# Shaping a minibinder against a leucine-rich repeat protein

An arginine stands beside a run of acidic side chains on the strands of the target, a leucine-rich repeat domain-containing protein from uncultured Alistipes sp. A helical minibinder of 63 residues is modelled against this surface.

Target sequence: MADDERVEDSKRRFITIADPAFEAYLLRTWDLDHDGRISYYEAERVLHIDCAGLGIESLYGIGNFTSLQTLDCSSNELTSLDVSRLLRLERLDCSRNELVLLRLGELRGLWLLDCADNRLDYLNLEYAGSLSDLDCANNRLTTLDISKCQPHMLSVEATGNEPLYLLYKGRNQLIDRLLLDGNVQIEER

Starting binder: SAEEAYRELLEFARKNLSPEAAEELARSPPSQFWSIFEKNLPQGSEAYKRFRFAISEYLRLRQ

Co-folded model of the target and the binder:
């Protein structure tokens, strides 16, 4: 009874999307009622978003897609991205943007992250315990700490980080494929 | 499933690699997949990115 009332109410409330290109994409793709708006009911049922290459400057409003499992927002004009509310996210591609800030929060199911070709000087992976495929190439990282990531990582690519001098890994962590520039030191922790 | 991921990996290889490389992948154990990948696609291309994902998806699921 209470769950039915909550579901019906979520159909009558609508999310706010700040960026016009992102909003146009969402309406084109998921406006099931054709009323020019996205209800919370619709947003909560979206599992996959592919908004790559659309000239998007902000994903503000993305936090309403609480069931999202995959997000491809690559090749846009994002300067920051906060996906910390997307607790079911399994794959994120935010590559080829202008990111100076990427906030992952505690995405314990995230196993693939592509944040290559951005302007990140810091990448916090402390809570990324399932992360097994990381591409952070072509950023501005000075250190990279993957020691809290999956104990058996499949692929890590961190080339093209000119200031990168130190990678931290777990003492028993296995990494099947690790690409680093030649001057990067590896330290166990 | 791992079986579906493997079929998608082989199909990607047929579409995007030389016939010789695609056949090499199909007859090779998974321990050789990264080596075959690195020989066949330039870093930074969209095909590189998709192939990298296809390999990682399969390896993750077969565990």
């Amino acid at each position: 009874m209470a769950d039915d009332e909550r579901v019906e109410d979520s159909k009558r409330r609508f999310i706010t999307i700040a960026d016009p290109a992102f909003e146009a994409y969402l309406l084109r793709t998921w406006d099931l009622d054709h009323d020019g708006r996205i209800s919370y009911y619709e947003a909560e049922r979206v599992l996959h978003i592919d908004c790559a290459g659309l000239g998007i400057e902000s994903l503000y409003g993305i936090g309403n897609f609480t069931s999202l499992q995959t997000l491809d927002c690559s090749s846009n004009e994002l300067t920051s991205l906060d996906v910390s509310r997307l607790l079911r996210l399994e794959r994120l591609d935010c590559s080829r943007n202008e990111l100076v800030l990427l906030r992952l929060g505690e995405l314990r199911g995230l196993w693939l992250l592509d944040c290559a070709d951005n302007r990140l000087d810091y990448l916090n992976l402390e809570y990324a315990g399932s992360l097994s495929d990381l591409d952070c190439a072509n950023n501005r990282l000075t250190t990279l700490d993957i020691s809290k990531c999956q104990p058996h990582m499949l692929s890590v690519e961190a080339t093209g980080n000119e200031p990168l001098y130190l990678l931290y890994k777990g003492r028993n962590q296995l990494i099947d494929r690790l690409l680093l520039d030649g001057n990067v030191q590896i330290e166990e922790r | 499933s791992a079986e579906e991921a493997y079929r998608e990996l082989l199909e990607f290889a047929r579409k995007n690699l030389s016939p010789e490389a695609a056949e090499e992948l199909a007859r090779s154990p998974p321990s050789q997949f990264w080596s075959i990948f690195e020989k066949n696609l330039p870093q930074g291309s969209e095909a590189y990115k998709r192939f990298r994902f296809a390999i990682s998806e399969y390896l993750r699921l077969r565990q």

All structures and binding effects described here, however plausible, are computed rather than measured. Each candidate is made from, and compared with, the template, meaning the best design so far. Mutations always refer to the binder.

## 1. F53K

Binder F53, in helix 4, rests against target R91, W111 and L112. The predicted grip of the F53K variant neither tightens nor loosens, and the template stays. The lysine keeps contact with L112 and forms salt bridges with target D93 and D114, so charge pairing may compensate for the lost aromatic packing.

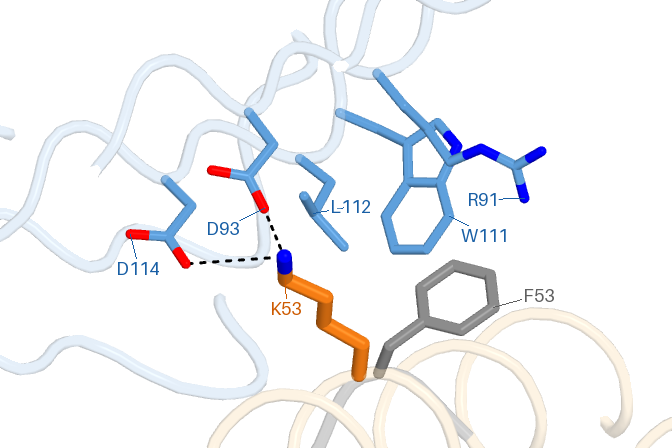
F53K near target R91, D93, W111, L112 and D114, with the old side chain gray, the new one orange and target residues blue. These views use one predicted model apiece and draw its polar contacts as dashes; the text follows the consensus of the predictions, so the two can differ.

## 2. E38D+S56D

Binder E38, in helix 3, pairs with target R177, while S56, in helix 4, lies against target W111 and hydrogen-bonds to D133. If the binder undergoes E38D+S56D, its complex is predicted to form far less readily. No reliable pose emerges. An aspartate facing D133 could be repelled, but this candidate cannot separate the two mutations.

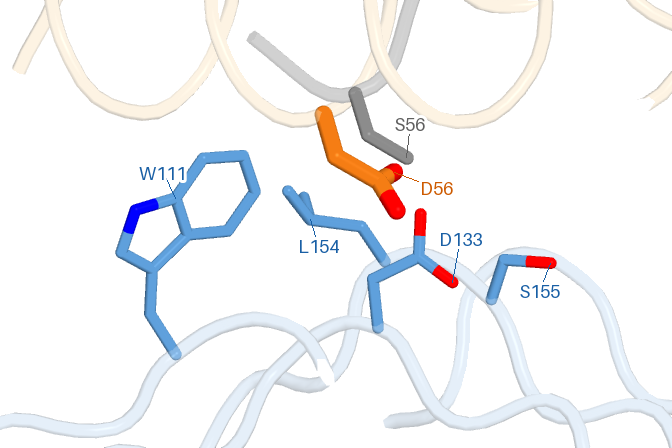
S56D laid onto the template's pose, near target W111 and D133.

## 3. W34Y

Binder W34, in helix 3, leans on target S155 and R177. Under W34Y, predicted affinity moves sharply downward. The variant has no dependable placement, perhaps because the smaller ring cannot fully replace the indole.

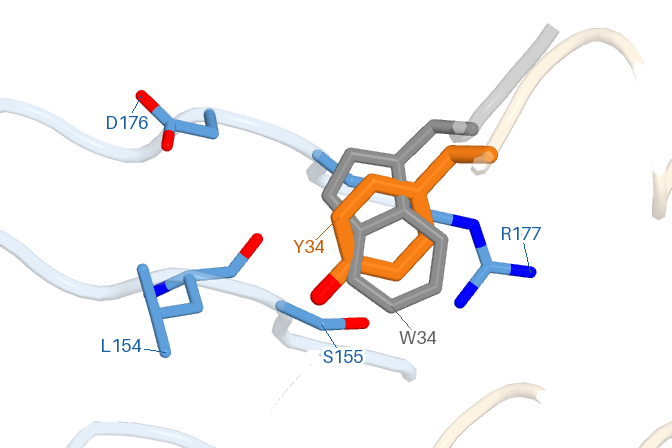
W34Y laid onto the template's pose, near target L154, S155 and R177.

## 4. E46D+R60H

Binder E46, in the loop before helix 4, forms a salt bridge with target R96, and R60, in that helix, lies against target W111. Should the binder carry E46D+R60H, its affinity is expected to rise, and this candidate becomes the template. D46 retains the bridge, while H60 both touches W111 and hydrogen-bonds to it. Binder F53 also shifts from target R91 and W111 toward D93 and D114. The added hydrogen bond may help, though neither mutation can be credited alone.

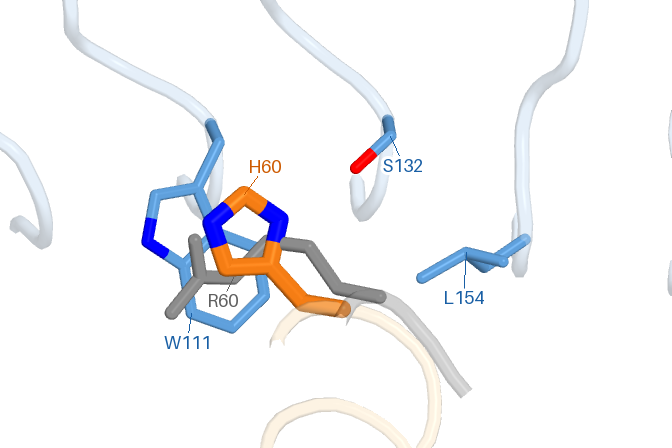
R60H near target W111, S132 and L154.

## 5. E38D

This mutation shortens the binder glutamate that pairs with target R177. The modelled grip of the E38D variant tightens, and the mutation is carried forward. D38 keeps the pairing, and binder R52 gains a salt bridge with target D135, suggesting that the shorter acid lets the interface settle more favorably. S56D now looks the likelier cause of the loss in candidate 2, although the template has since changed.

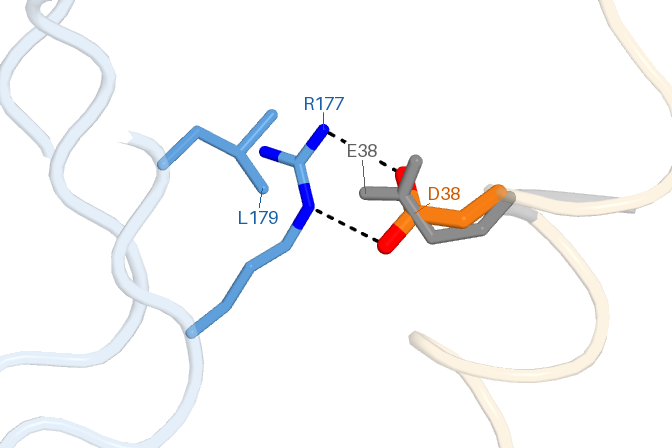
E38D near target R177 and L179.

## 6. W34Y

In the present template, binder W34 contacts target L154, S155 and R177 and hydrogen-bonds to the L154 backbone. With W34Y, the complex is predicted to form less readily. This time the tyrosine finds a pose and touches the same residues, but it lacks the backbone bond. The indole NH probably supplies something that aromatic packing alone does not.

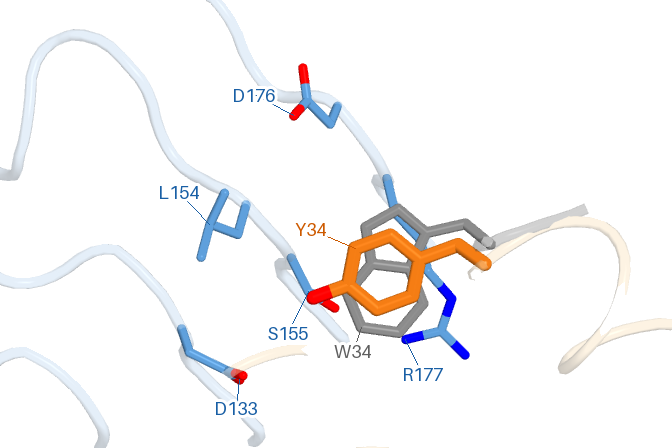
W34Y near target L154, S155, D176 and R177.

## 7. Q43R

Binder Q43, in the loop, hydrogen-bonds to target E157. Under Q43R, computed affinity moves upward, giving a new template. The arginine forms salt bridges with target D117, D135 and E157. Its length and broad, positively charged tip appear well suited to this cluster of acids.

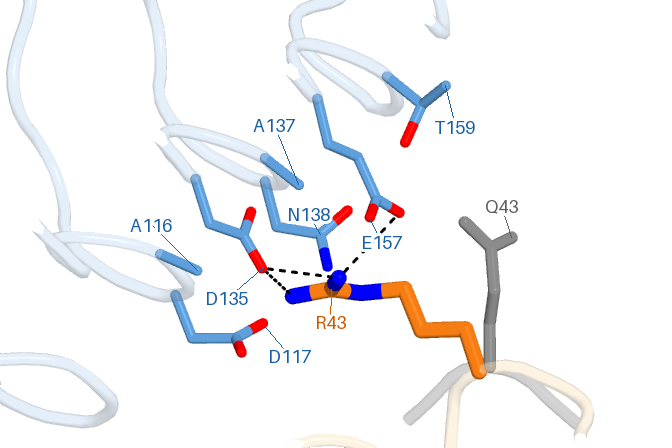
Q43R near target D117, D135 and E157.

## 8. W34D

Binder W34 still bonds to the backbone of target L154 and lies against S155 and R177. Should the binder carry W34D, its predicted affinity falls steeply. No trustworthy pose results. Aspartate offers neither a broad ring nor a side-chain hydrogen-bond donor, and the nearby target arginine apparently cannot compensate.

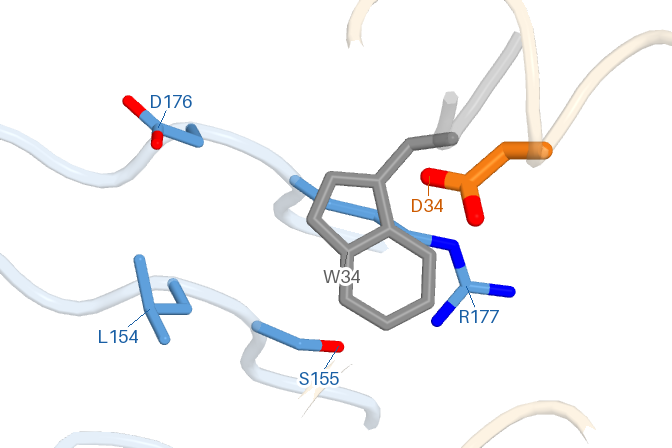
W34D near target L154, S155, D176 and R177.

## 9. R43E

This mutation reverses the charge of binder R43, the partner of target D117, D135 and E157. The predicted grip of the R43E variant loosens greatly. The glutamate holds no stable contact with the target, as would be expected if the acidic cluster repels it.

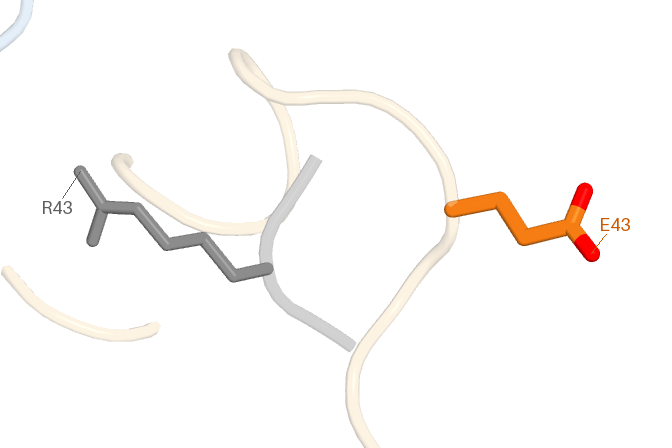
R43E, with the old binder laid onto the new pose.

## 10. F37E

Binder F37, in helix 3, rests on target R177. If the binder undergoes F37E, the modelled complex forms much less readily. E37 does make a salt bridge with R177, but binder R43 loses its bridges to target D117 and D135. The ring may help support the neighboring loop, and a new ion pair need not repay what it disturbs.

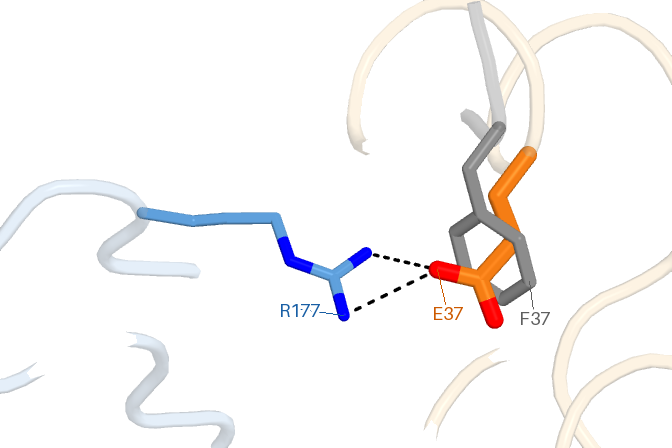
F37E beside target R177.

## 11. R43K+E57D

Binder R43 engages the target's acidic cluster, and E57, in helix 4, pairs with target R91. Under R43K+E57D, predicted affinity moves downward. D57 preserves its salt bridge, whereas K43 only grazes target E157 and L179. Lysine seems unable to span the acids as arginine does, though its effect is not isolated.

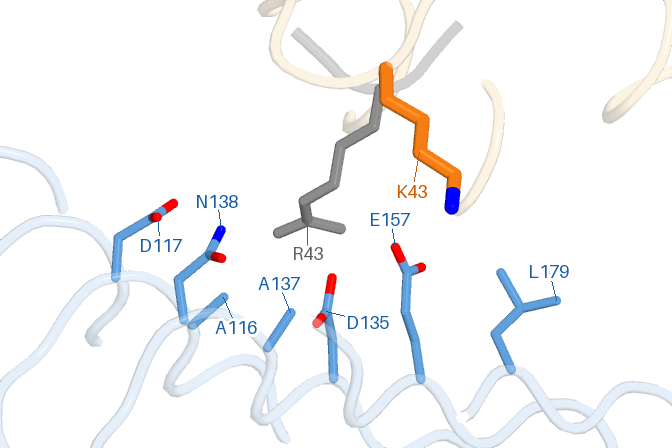
R43K near target D117, D135, E157 and L179.

## 12. Y48E+R52P

In helix 4, binder Y48 hydrogen-bonds to target E157 and R177. Binder R52 bridges target D114, D133 and D135, despite lying near the like charge of R177. Should the binder carry Y48E+R52P, its affinity is expected to fall a long way. No convincing pose is found. Proline removes the charge and may distort the helix, while glutamate may repel E157, so either could be responsible.

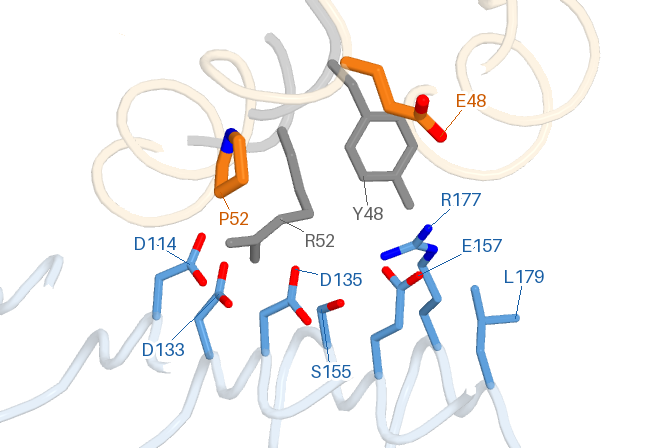
Y48E+R52P laid onto the template's pose, near target D114, D133, D135, E157 and R177.

## 13. Y48M+E57R

Binder Y48 links target E157 and R177, and binder E57 pairs with target R91. The computed grip of the Y48M+E57R variant loosens markedly. M48 makes no lasting target contact, and R57 merely brushes target W111. Losing the tyrosine's hydrogen bonds is a plausible cause, but the charge reversal may contribute.

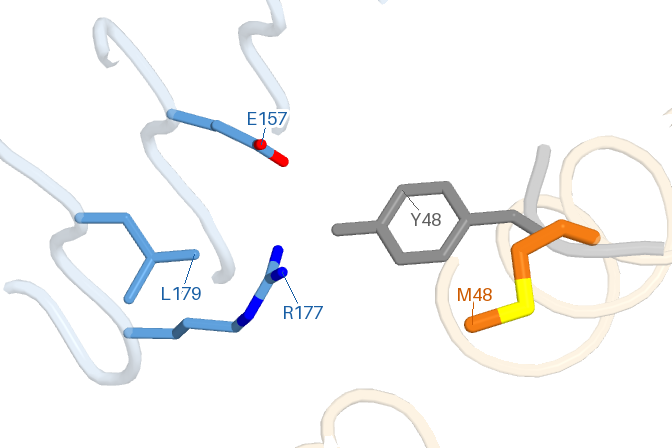
Y48M near target E157, R177 and L179.

## 14. W34Y+L59K

Binder W34 bonds to the backbone of target L154, and L59, in helix 4, lies against that same leucine. With W34Y+L59K, the complex is expected to form less readily. K59 keeps the packing and adds a salt bridge with target D176, while Y34 again lacks the backbone bond. The result resembles W34Y alone, leaving the value of the lysine uncertain.

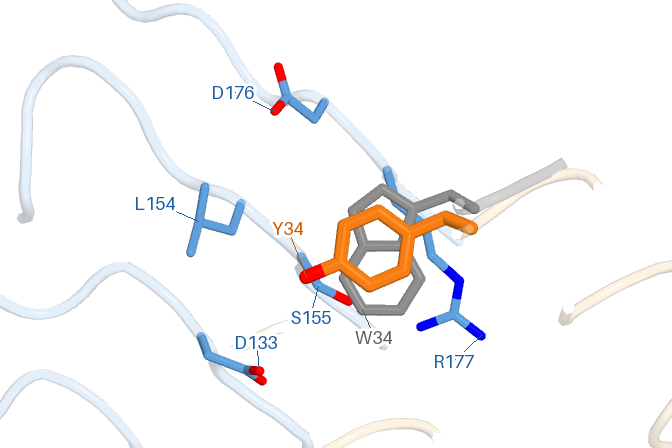
W34Y near target D133, L154, S155 and R177.

## 15. D38E

Binder D38 pairs with target R177, and this mutation restores the original glutamate. Under D38E, modelled affinity moves downward. The salt bridge survives, so the contacts offer little explanation, but the preference for the shorter acid agrees with candidate 5.

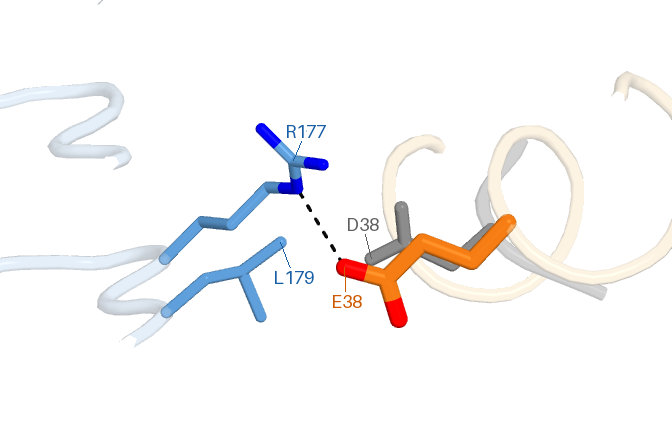
D38E near target R177 and L179.

## 16. E57K

Here binder E57, the partner of target R91, changes alone. Should the binder carry E57K, its predicted affinity holds roughly steady, and the template is retained. K57 gives up the bridge and scarcely reaches target W111. That bridge therefore seems dispensable, which points toward R43K and Y48M as the likelier causes of the losses in candidates 11 and 13.

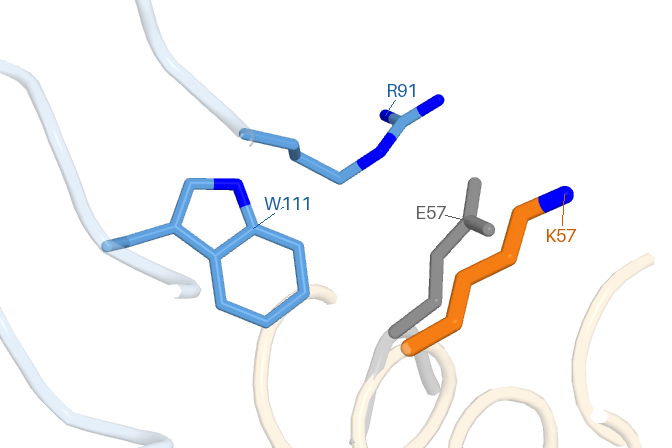
E57K near target R91 and W111.

## What the target asks of a binder

The best design is candidate 7, which carries E38D+Q43R+E46D+R60H. It has a confidently modelled interface and is predicted to bind far better than the starting design.

Final binder: SAEEAYRELLEFARKNLSPEAAEELARSPPSQFWSIFDKNLPRGSDAYKRFRFAISEYLHLRQ

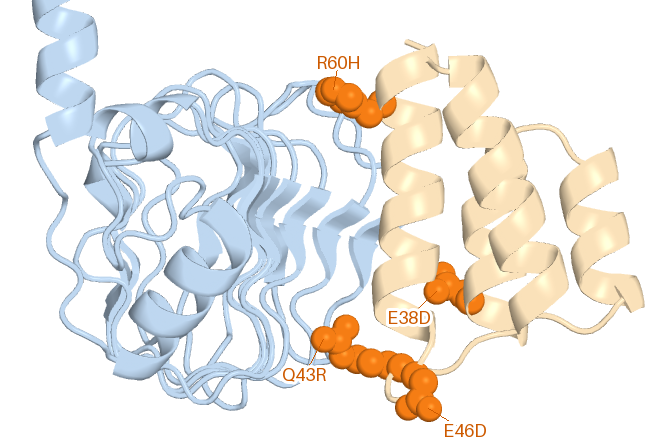
The final complex, with the target pale blue, the binder pale orange and side chains that differ from the start shown as orange spheres.

The predictions favor positive side chains along the target's acids. Arginine at binder position 43 reaches target D117, D135 and E157, while binder R52 covers D114, D133 and D135 and binder K49 meets D93. The roles of R52 and K49 are inferred mainly from their contacts.

Around target R177, the models favor aromatic residues and a short acid on the binder: tryptophan at 34, which also bonds to the target L154 backbone, phenylalanine at 37, aspartate at 38 and probably tyrosine at 48. Beside target W111, they support serine at binder position 56 and histidine at 60, although the histidine is tested only together with D46. Binder positions 53 and 57 each tolerate lysine.

The predictions disfavor acids at binder positions 34, 37 and 43, and probably at 56, as well as tyrosine in place of W34. Proline within helix 4 is also suspect. Extra salt bridges alone do not ensure a predicted gain, and the favored design adds them while preserving its aromatic contacts around target R177.